# Designing a minibinder for spermidine acetyltransferase

Target, spermidine acetyltransferase from Pseudomonadota: MSTRLSYIKVGQFNLDQVMALSVRDSEKHLIASNAEWLADAAHEPDALSFAIHAGPQAVGLISVIDPRVIEDAEEDFQPQHLYVWRLMIDQAHRGYGYGAAAIAFAAELARIMGLKGVSLTTMDRAAGNALPFYNSLGFQPTGRRLNGEVELLRDGVIAGDKTHA

Starting binder: MGSEFATWDELLEYGAAATTLEEQERFLDEAERAIAAIEDPERREFYRFVVDHDARPMLGQGAEPFREGVLTLRVLIEYWERLR

Structure prediction before any mutation:
């Protein structure tokens, strides 16, 4: 995929577009809607939330947290890894590599901020879960479970990230 | 700073107000000069990263998308500078 994506802060420009994005019906048991998630995110001032744009069109949402600004971060985070709190790609825009590109964006951001890599949690037991996707991007289990989800991390930037950048 | 603008704030105000392709290109050119003049390698790399991911992909995509890209990179620069 060679489409250059733009990562635009969620705000008045793109809020309606972001709220209109949805995952597949088969995936709705895995993550909250963007509207529900954005309501929760309003209470987390340390999150940086981006609409993923292909040109003027929002195609997804990624949100990250730098754990170094969080008190007692080791409880819920890997202290030296940028935490991907949310990643979703609109069902109509799947198949273009946008999820992998968003992870590449997060990984490069982590590197230039001086973090070791990227970390996240995901469901690993419910049908249709994203574990195969994250495995294909080089994530490994940390051995920890948080709120019923498996914690994964990946160090550095990998060759596949450069393909999507 | 290596550009025609005295401060990053002035440069970013110009970019946020850019409505034509020529103005958008001028912003990106001036940003590149300003970035090249940054002595701190970490700051230089971060500023380049946000220009390349927030604004540059919106070149030619319309005034409003470009403006929002510039405003986003401003937010990220402010965030990063506060953390230092």
């Amino acid at each position: 995929m060679s489409t250059r994506l733009s990562y635009i802060k969620v705000g008045q420009f793109n809020l309606d577009q972001v709220m209109a994005l949805s995952v597949r019906d088969s995936e709705k048991h895995l993550i909250a809607s963007n509207a529900e998630w954005l309501a929760d995110a309003a209470h987390e001032p340390d999150a940086l939330s981006f609409a993923i744009h292909a040109g003027p069109q929002a195609v997804g949402l990624i949100s990250v947290i730098d754990p170094r600004v969080i008190e007692d971060a080791e409880e819920d985070f890997q202290p030296q890894h940028l935490y991907v709190w949310r990643l979703m790609i609109d069902q109509a825009h799947r198949g273009y590599g946008y999820g992998a590109a968003a992870i590449a964006f997060a990984a490069e951001l982590a590197r230039i901020m001086g973090l070791k890599g990227v970390s996240l949690t995901t469901m690993d037991r419910a049908a249709g879960n994203a574990l195969p996707f994250y495995n294909s991007l080089g994530f490994q289990p940390t051995g920890r479970r948080l709120n019923g989800e498996v914690e994964l991390l990946r160090d550095g930037v990998i060759a596949g990230d450069k393909t999507h950048a | 700073m290596g550009s025609e603008f005295a401060t990053w704030d002035e440069l970013l105000e110009y970019g946020a107000a850019a409505t034509t392709l020529e103005e958008q290109e001028r912003f990106l050119d001036e940003a590149e000069r300003a970035i090249a003049a940054i002595e701190d390698p970490e700051r230089r790399e971060f500023y380049r990263f946000v220009v390349d991911h927030d604004a540059r992909p919106m070149l030619g995509q319309g005034a409003e998308p470009f403006r929002e890209g510039v405003l986003t990179l401003r937010v990220l620069i402010e965030y990063w500078e506060r953390l230092r």

Every structure here is computed, and every outcome comes from comparing predicted complexes rather than from measurement.

## Around the target's Ile112 and Phe13

Q: Phe46, in the binder's helix 3, packs against the target's Ile112. Is F46M predicted to be good or bad for binding?

A: Good. Met46 still lies against Ile112, so the contacts alone do not explain the gain. A flexible, unbranched side chain may settle onto this hydrophobic surface more easily than a rigid ring. This mutant becomes the parent, the best design so far, on which further replacements are made.

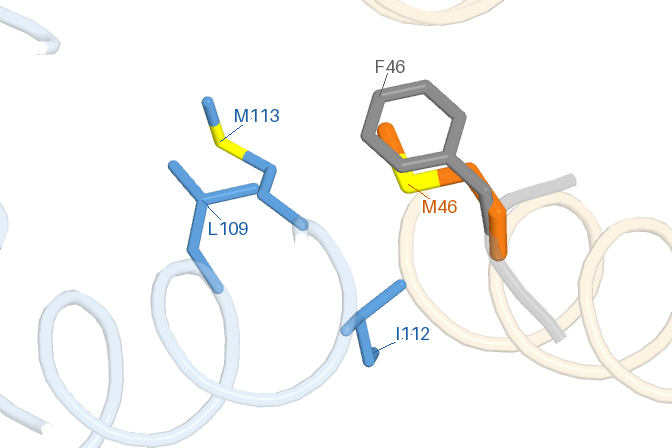
F46M beside the target's Leu109, Ile112 and Met113, with the old side chain gray, the new one orange and target residues blue. Here and below, any dashes link polar atoms that lie close in one sampled model; only those that persist from model to model count as bonds in the text.

Q: Glu68, in the binder's helix 4, rests on the target's Phe13. What consequence does E68P have for predicted binding?

A: It becomes weaker, and the parent stays. Pro68 still touches Phe13, so the cost may lie within the binder: proline lacks the backbone NH that a helix uses for hydrogen bonding and could distort helix 4.

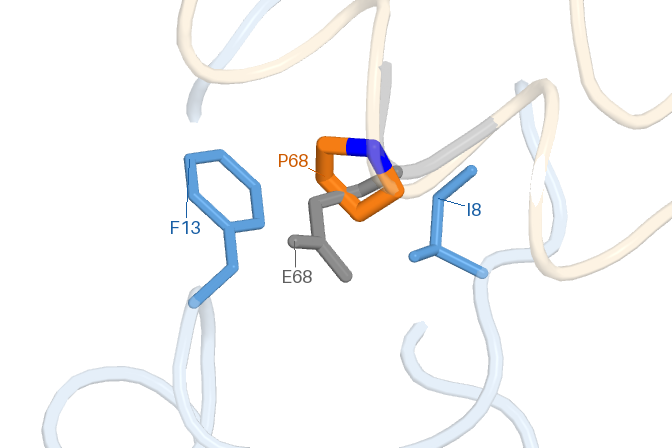
E68P with the target's Ile8 and Phe13.

Q: E68D puts a different acidic residue in place of the same binder glutamate over the target's Phe13. Does it reduce predicted binding?

A: Yes, greatly, and it is dropped. Asp68 only grazes the target's Ile8 and Phe13. The charge is the same but the side chain is one methylene shorter, which suggests that glutamate's reach to the ring matters. Aspartate is also a poorer helix former.

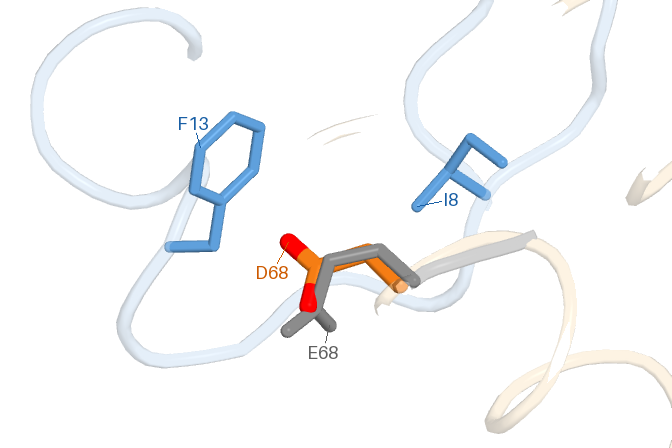
E68D near the target's Ile8 and Phe13.

## The binder's helix 3

Q: The binder's Pro57 sits against Arg4, Leu5 and Ser6 of the target. Is P57T expected to be harmful or helpful to the complex?

A: Harmful, so proline stays. Thr57 touches the same residues and adds a hydrogen bond to Ser6, while the binder's Trp80 gains one to the backbone of target Ile112. However, the backbones of binder His53 and Asp54 lose their hydrogen bonds to Ser6. Proline's rigid ring probably helps hold this stretch in position.

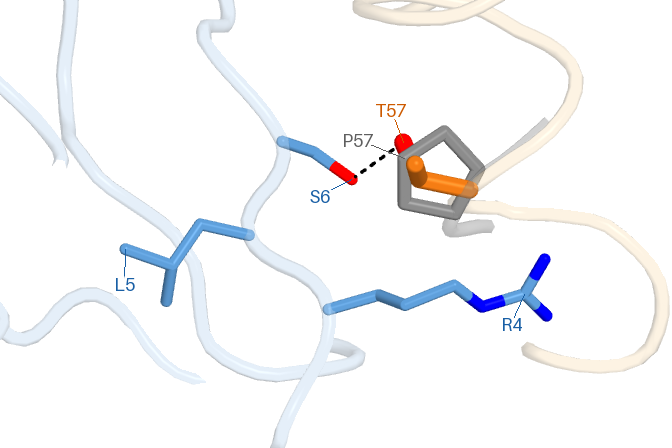
P57T alongside the target's Arg4, Leu5 and Ser6.

Q: The binder's Phe49 covers Phe105, Glu108, Leu109 and Ile112 on a target helix. Is F49L good or bad for predicted binding?

A: Bad, and the parent is unchanged. Leu49 keeps Glu108, Leu109 and Ile112 but no longer reaches Phe105. Leucine is hydrophobic too, yet it seems too small to span the patch as the aromatic ring does.

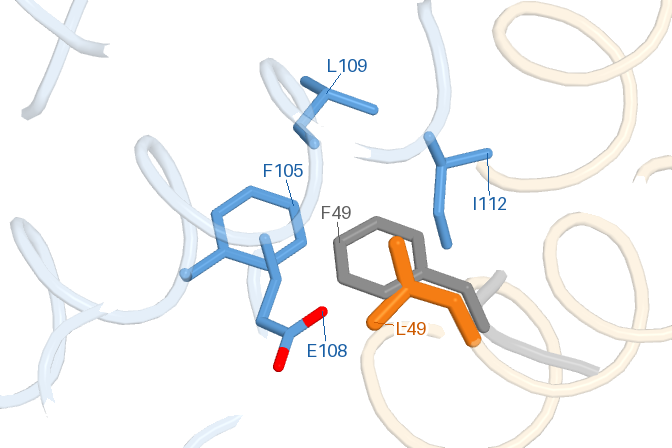
F49L facing the target's Phe105, Glu108, Leu109 and Ile112.

Q: F49R exchanges that binder ring, which lies on the target's Phe105, Glu108, Leu109 and Ile112, for arginine. What happens to predicted binding?

A: It becomes much weaker, and the mutant is set aside. No reliable bound arrangement emerges, so its contacts cannot be described. Although arginine could in principle pair with Glu108, burying a charge among mostly nonpolar side chains is likely to be costly.

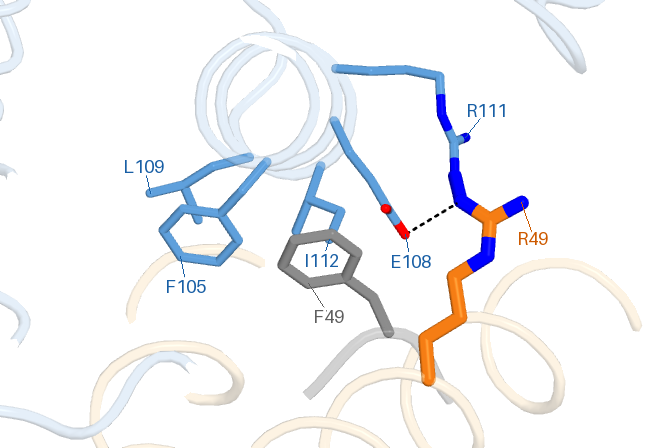
F49R with the target's Phe105, Glu108, Leu109, Arg111 and Ile112.

Q: The parent's Met46 packs against the target's Ile112. Does M46V reduce predicted binding?

A: Yes, so methionine is retained. Val46 still touches Ile112, but contacts shift elsewhere. The binder's Glu45 leaves Ile112, and its His53 loses the backbone hydrogen bond to target Ser6. Binder Tyr79 trades the target's Leu48 for Asp66 and Met113, and binder Trp80 gains a hydrogen bond to the Ile112 backbone. Short, β-branched valine may lack methionine's reach and adaptability, causing the binder to sit differently.

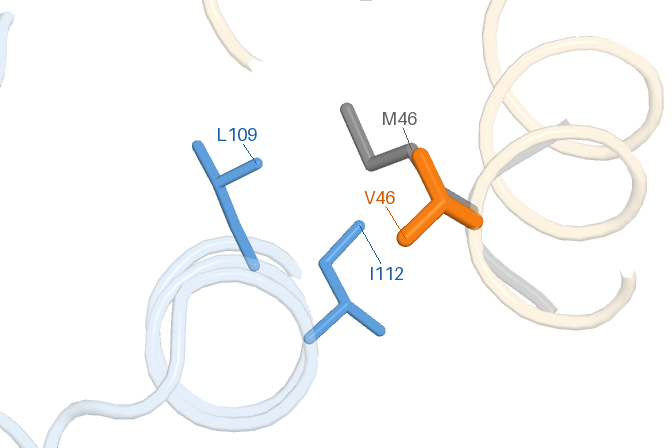
M46V next to the target's Leu109 and Ile112.

## Side chains along helices 3 and 4

Q: Val75, in the binder's helix 4, leans on the target's Lys9. Is V75I harmful or helpful to the modelled complex?

A: Neither; it is roughly neutral and is not carried forward. Ile75 rests on Lys9 just as valine does. The extra carbon finds no new partner, which may be why it adds nothing.

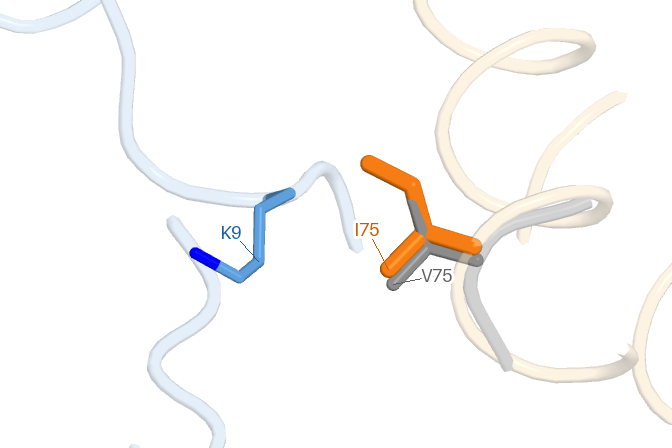
V75I against the target's Lys9.

Q: F49I places isoleucine where the binder's Phe49 meets the target's Phe105, Glu108, Leu109 and Ile112. Is it predicted to be good or bad for binding?

A: Bad, and phenylalanine remains. Ile49 touches only Ile112. The binder's Glu45 moves away from target Glu108 and Ile112, its His53 forms a hydrogen bond to Glu108, and its Tyr79 swaps target Leu48 for Asp66. As with leucine, a smaller aliphatic group apparently leaves too much of the patch uncovered.

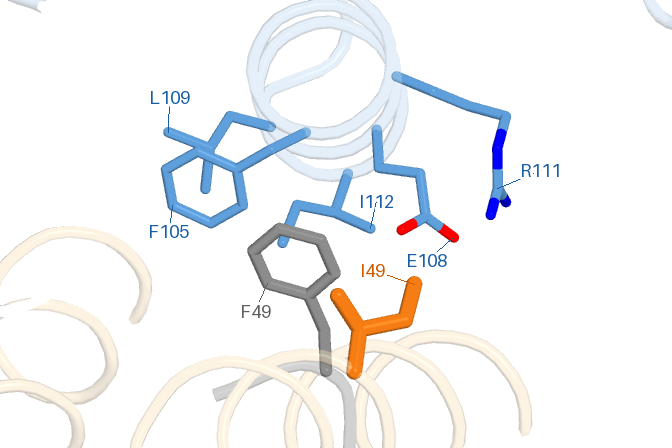
F49I with the target's Phe105, Glu108, Leu109, Arg111 and Ile112.

Q: Leu83, at the end of the binder's helix 4, just brushes the target's Asp66 and Val69. What effect does L83K have on predicted binding?

A: Essentially none, and the parent stands. Lys83 packs against Val69 but forms no salt bridge with Asp66. This position probably lies at the rim of the interface, where a charge can stay in water.

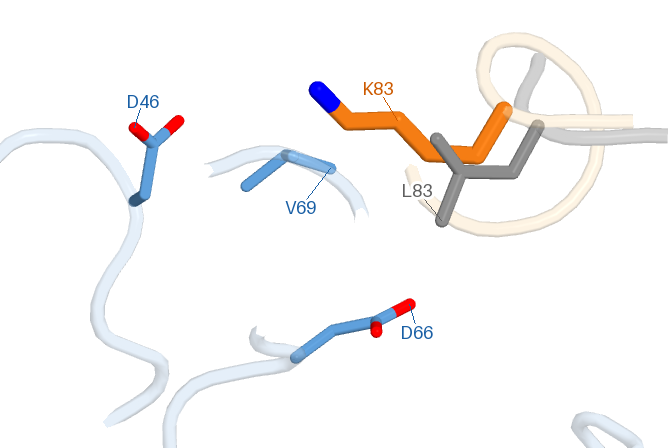
L83K near the target's Asp46, Asp66 and Val69.

## The target's N-terminal strand and the binder's helix 1

Q: Asp54, in the binder's helix 3, makes a hydrogen bond from its backbone to the target's Ser6. Does D54N reduce predicted binding?

A: No, it increases it. Asn54 keeps the bond to Ser6 and adds one to the backbone of target Tyr7. Asparagine's amide can donate a hydrogen bond, which a charged carboxylate cannot, and it should be easier to bury against a strand. This mutant, F46M/D54N, becomes the parent.

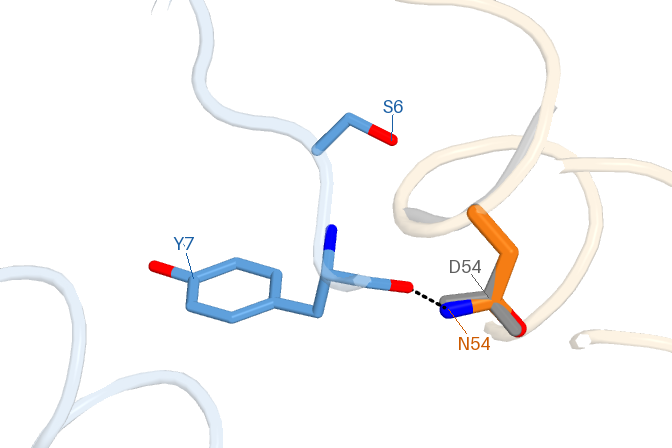
D54N beside the target's Ser6 and Tyr7.

Q: Tyr14, in the binder's helix 1, has no lasting contact with the target. Is Y14F expected to harm or help the complex?

A: Neither, and it is not adopted. Phe14 also makes no consistent contact, so the missing hydroxyl presumably has no role at the interface.

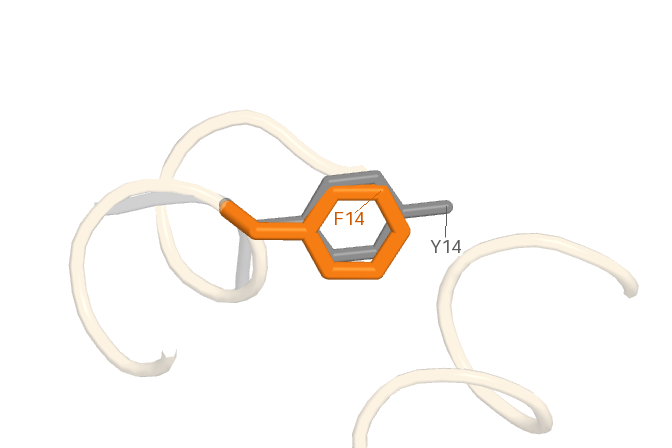
Y14F, with no target residue close enough to be drawn.

Q: Thr72, in the binder's helix 4, nestles against the target's Ile8, Lys9 and Phe50 and hydrogen bonds to the Lys9 backbone. Is T72Q good or bad for predicted binding?

A: Bad, so threonine stays. Gln72 preserves the hydrogen bond and the packing on Ile8 and Lys9 but loses Phe50. The binder's Met58 also parts from target Ile8, and its Trp80 from target Met113. Compact threonine offers a hydroxyl and a methyl close to the helix, whereas longer glutamine may hold the surfaces apart.

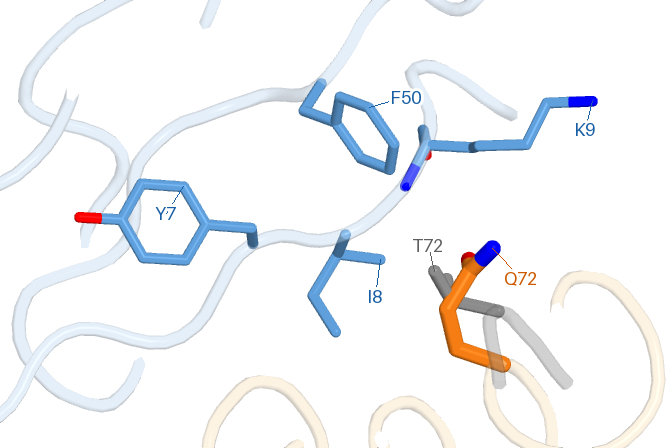
T72Q among the target's Tyr7, Ile8, Lys9 and Phe50.

Q: P57L puts leucine in place of the binder proline that lies on the target's Arg4, Leu5 and Ser6. How does predicted binding respond?

A: It becomes far weaker, and the parent is kept. Leu57 touches Arg4 and Leu5 but not Ser6. The binder's Asn54 loses its backbone hydrogen bond to Ser6, and its Met58 comes away from target Ser6 and Gly55. Binder Tyr79 picks up target Asp66 and Met113 without making up the loss. Like threonine, leucine lacks proline's backbone constraint, and its bulk may disturb the fit further.

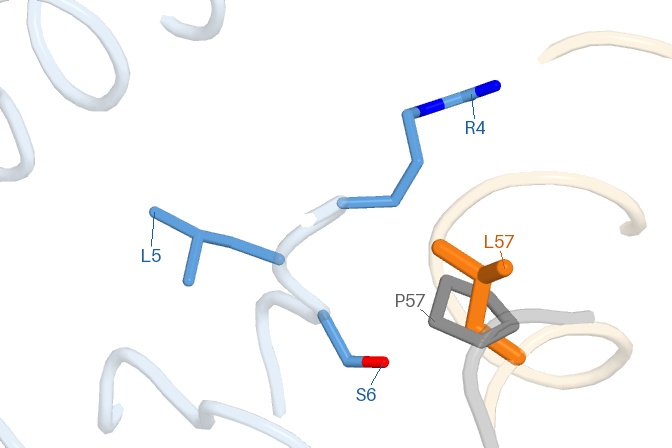
P57L alongside the target's Arg4, Leu5 and Ser6.

## The binder's helix 4

Q: The binder's Glu64 lies against the target's Phe13. Does E64R reduce predicted binding?

A: No, binding is predicted to hold about level, and the parent stays. Arg64 packs on Phe13 too. Since reversing the charge matters so little, the contact probably relies on the hydrocarbon stem that both side chains have.

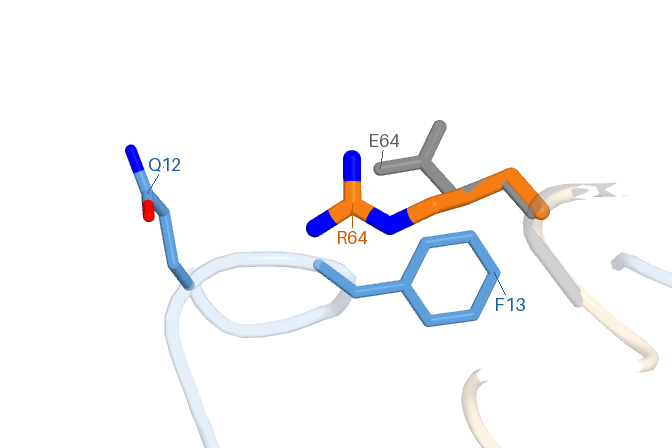
E64R near the target's Gln12 and Phe13.

Q: The binder's Tyr79 packs against the target's Leu48. Is Y79W harmful or helpful to the predicted complex?

A: Roughly neutral, so tyrosine remains. Trp79 keeps Leu48, reaches the target's Val64, Asp66 and Met113, and hydrogen bonds to the backbone of target Asp46. The binder's Leu83 also settles against Asp66. These added contacts bring no clear gain, and the model does not show why.

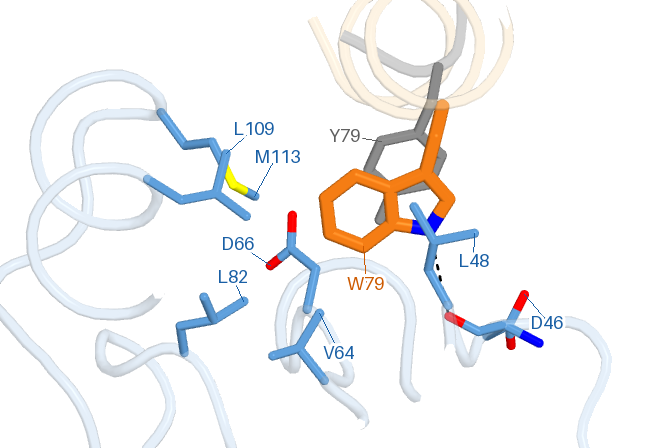
Y79W with the target's Asp46, Leu48, Val64, Asp66 and Met113.

Q: The binder's Glu68 still rests on the target's Phe13 in the parent carrying Asn54. In this setting, is E68D predicted to be good or bad for binding?

A: Bad, though less severely than before, and it is discarded. Asp68 again makes only glancing contact with the target's Ile8 and Phe13, and this time the binder's Glu64 and Pro65 lose Phe13 as well. The shorter side chain seems to loosen the whole cluster around that ring.

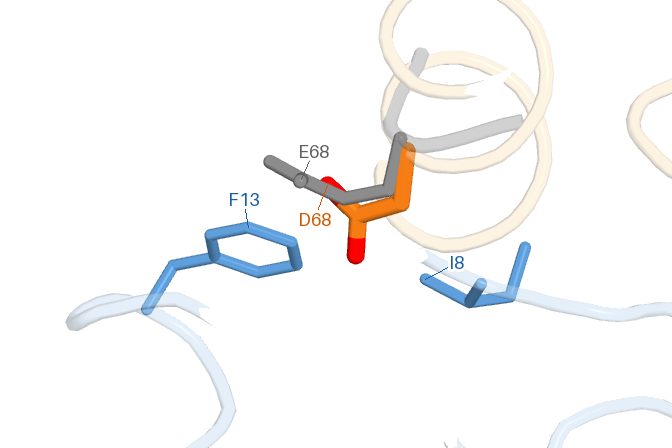
E68D in the Asn54 parent, with the target's Ile8 and Phe13.

## What the target wants from a binder

The best design overall is F46M/D54N, which has a confidently modelled interface and is predicted to bind far better than the starting binder.

Final binder: MGSEFATWDELLEYGAAATTLEEQERFLDEAERAIAAIEDPERREMYRFVVDHNARPMLGQGAEPFREGVLTLRVLIEYWERLR

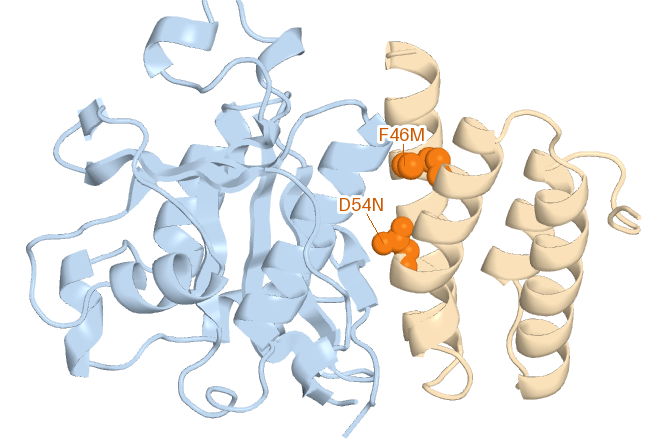
The whole final complex, with the target pale blue, the binder pale orange and the side chains that differ from the start as orange spheres.

On the target helix bearing Phe105, Leu109 and Ile112, the predictions favor an aromatic ring at binder position 49 and flexible methionine at 46, which touches both Leu109 and Ile112 in the final model. Beside them, binder Glu45 forms a salt bridge with target Arg111, although its contribution is untested.

Along the target's Arg4 to Lys9, they favor rigid proline at binder position 57, a neutral amide at 54 to bond with the backbone of target Tyr7, and compact threonine at 72. Against the target's Phe13, they favor glutamate's length at binder position 68. Binder positions 14, 64, 75, 79 and 83 tolerate the replacements tried, without predicted benefit.

The predictions argue against smaller aliphatic residues or arginine at binder position 49, valine at 46, threonine or leucine at 57, aspartate or proline at 68, and glutamine at 72. They favor added contacts only where the existing fit survives, especially the hydrogen bonds to the target's Ser6 and the packing over its Phe105.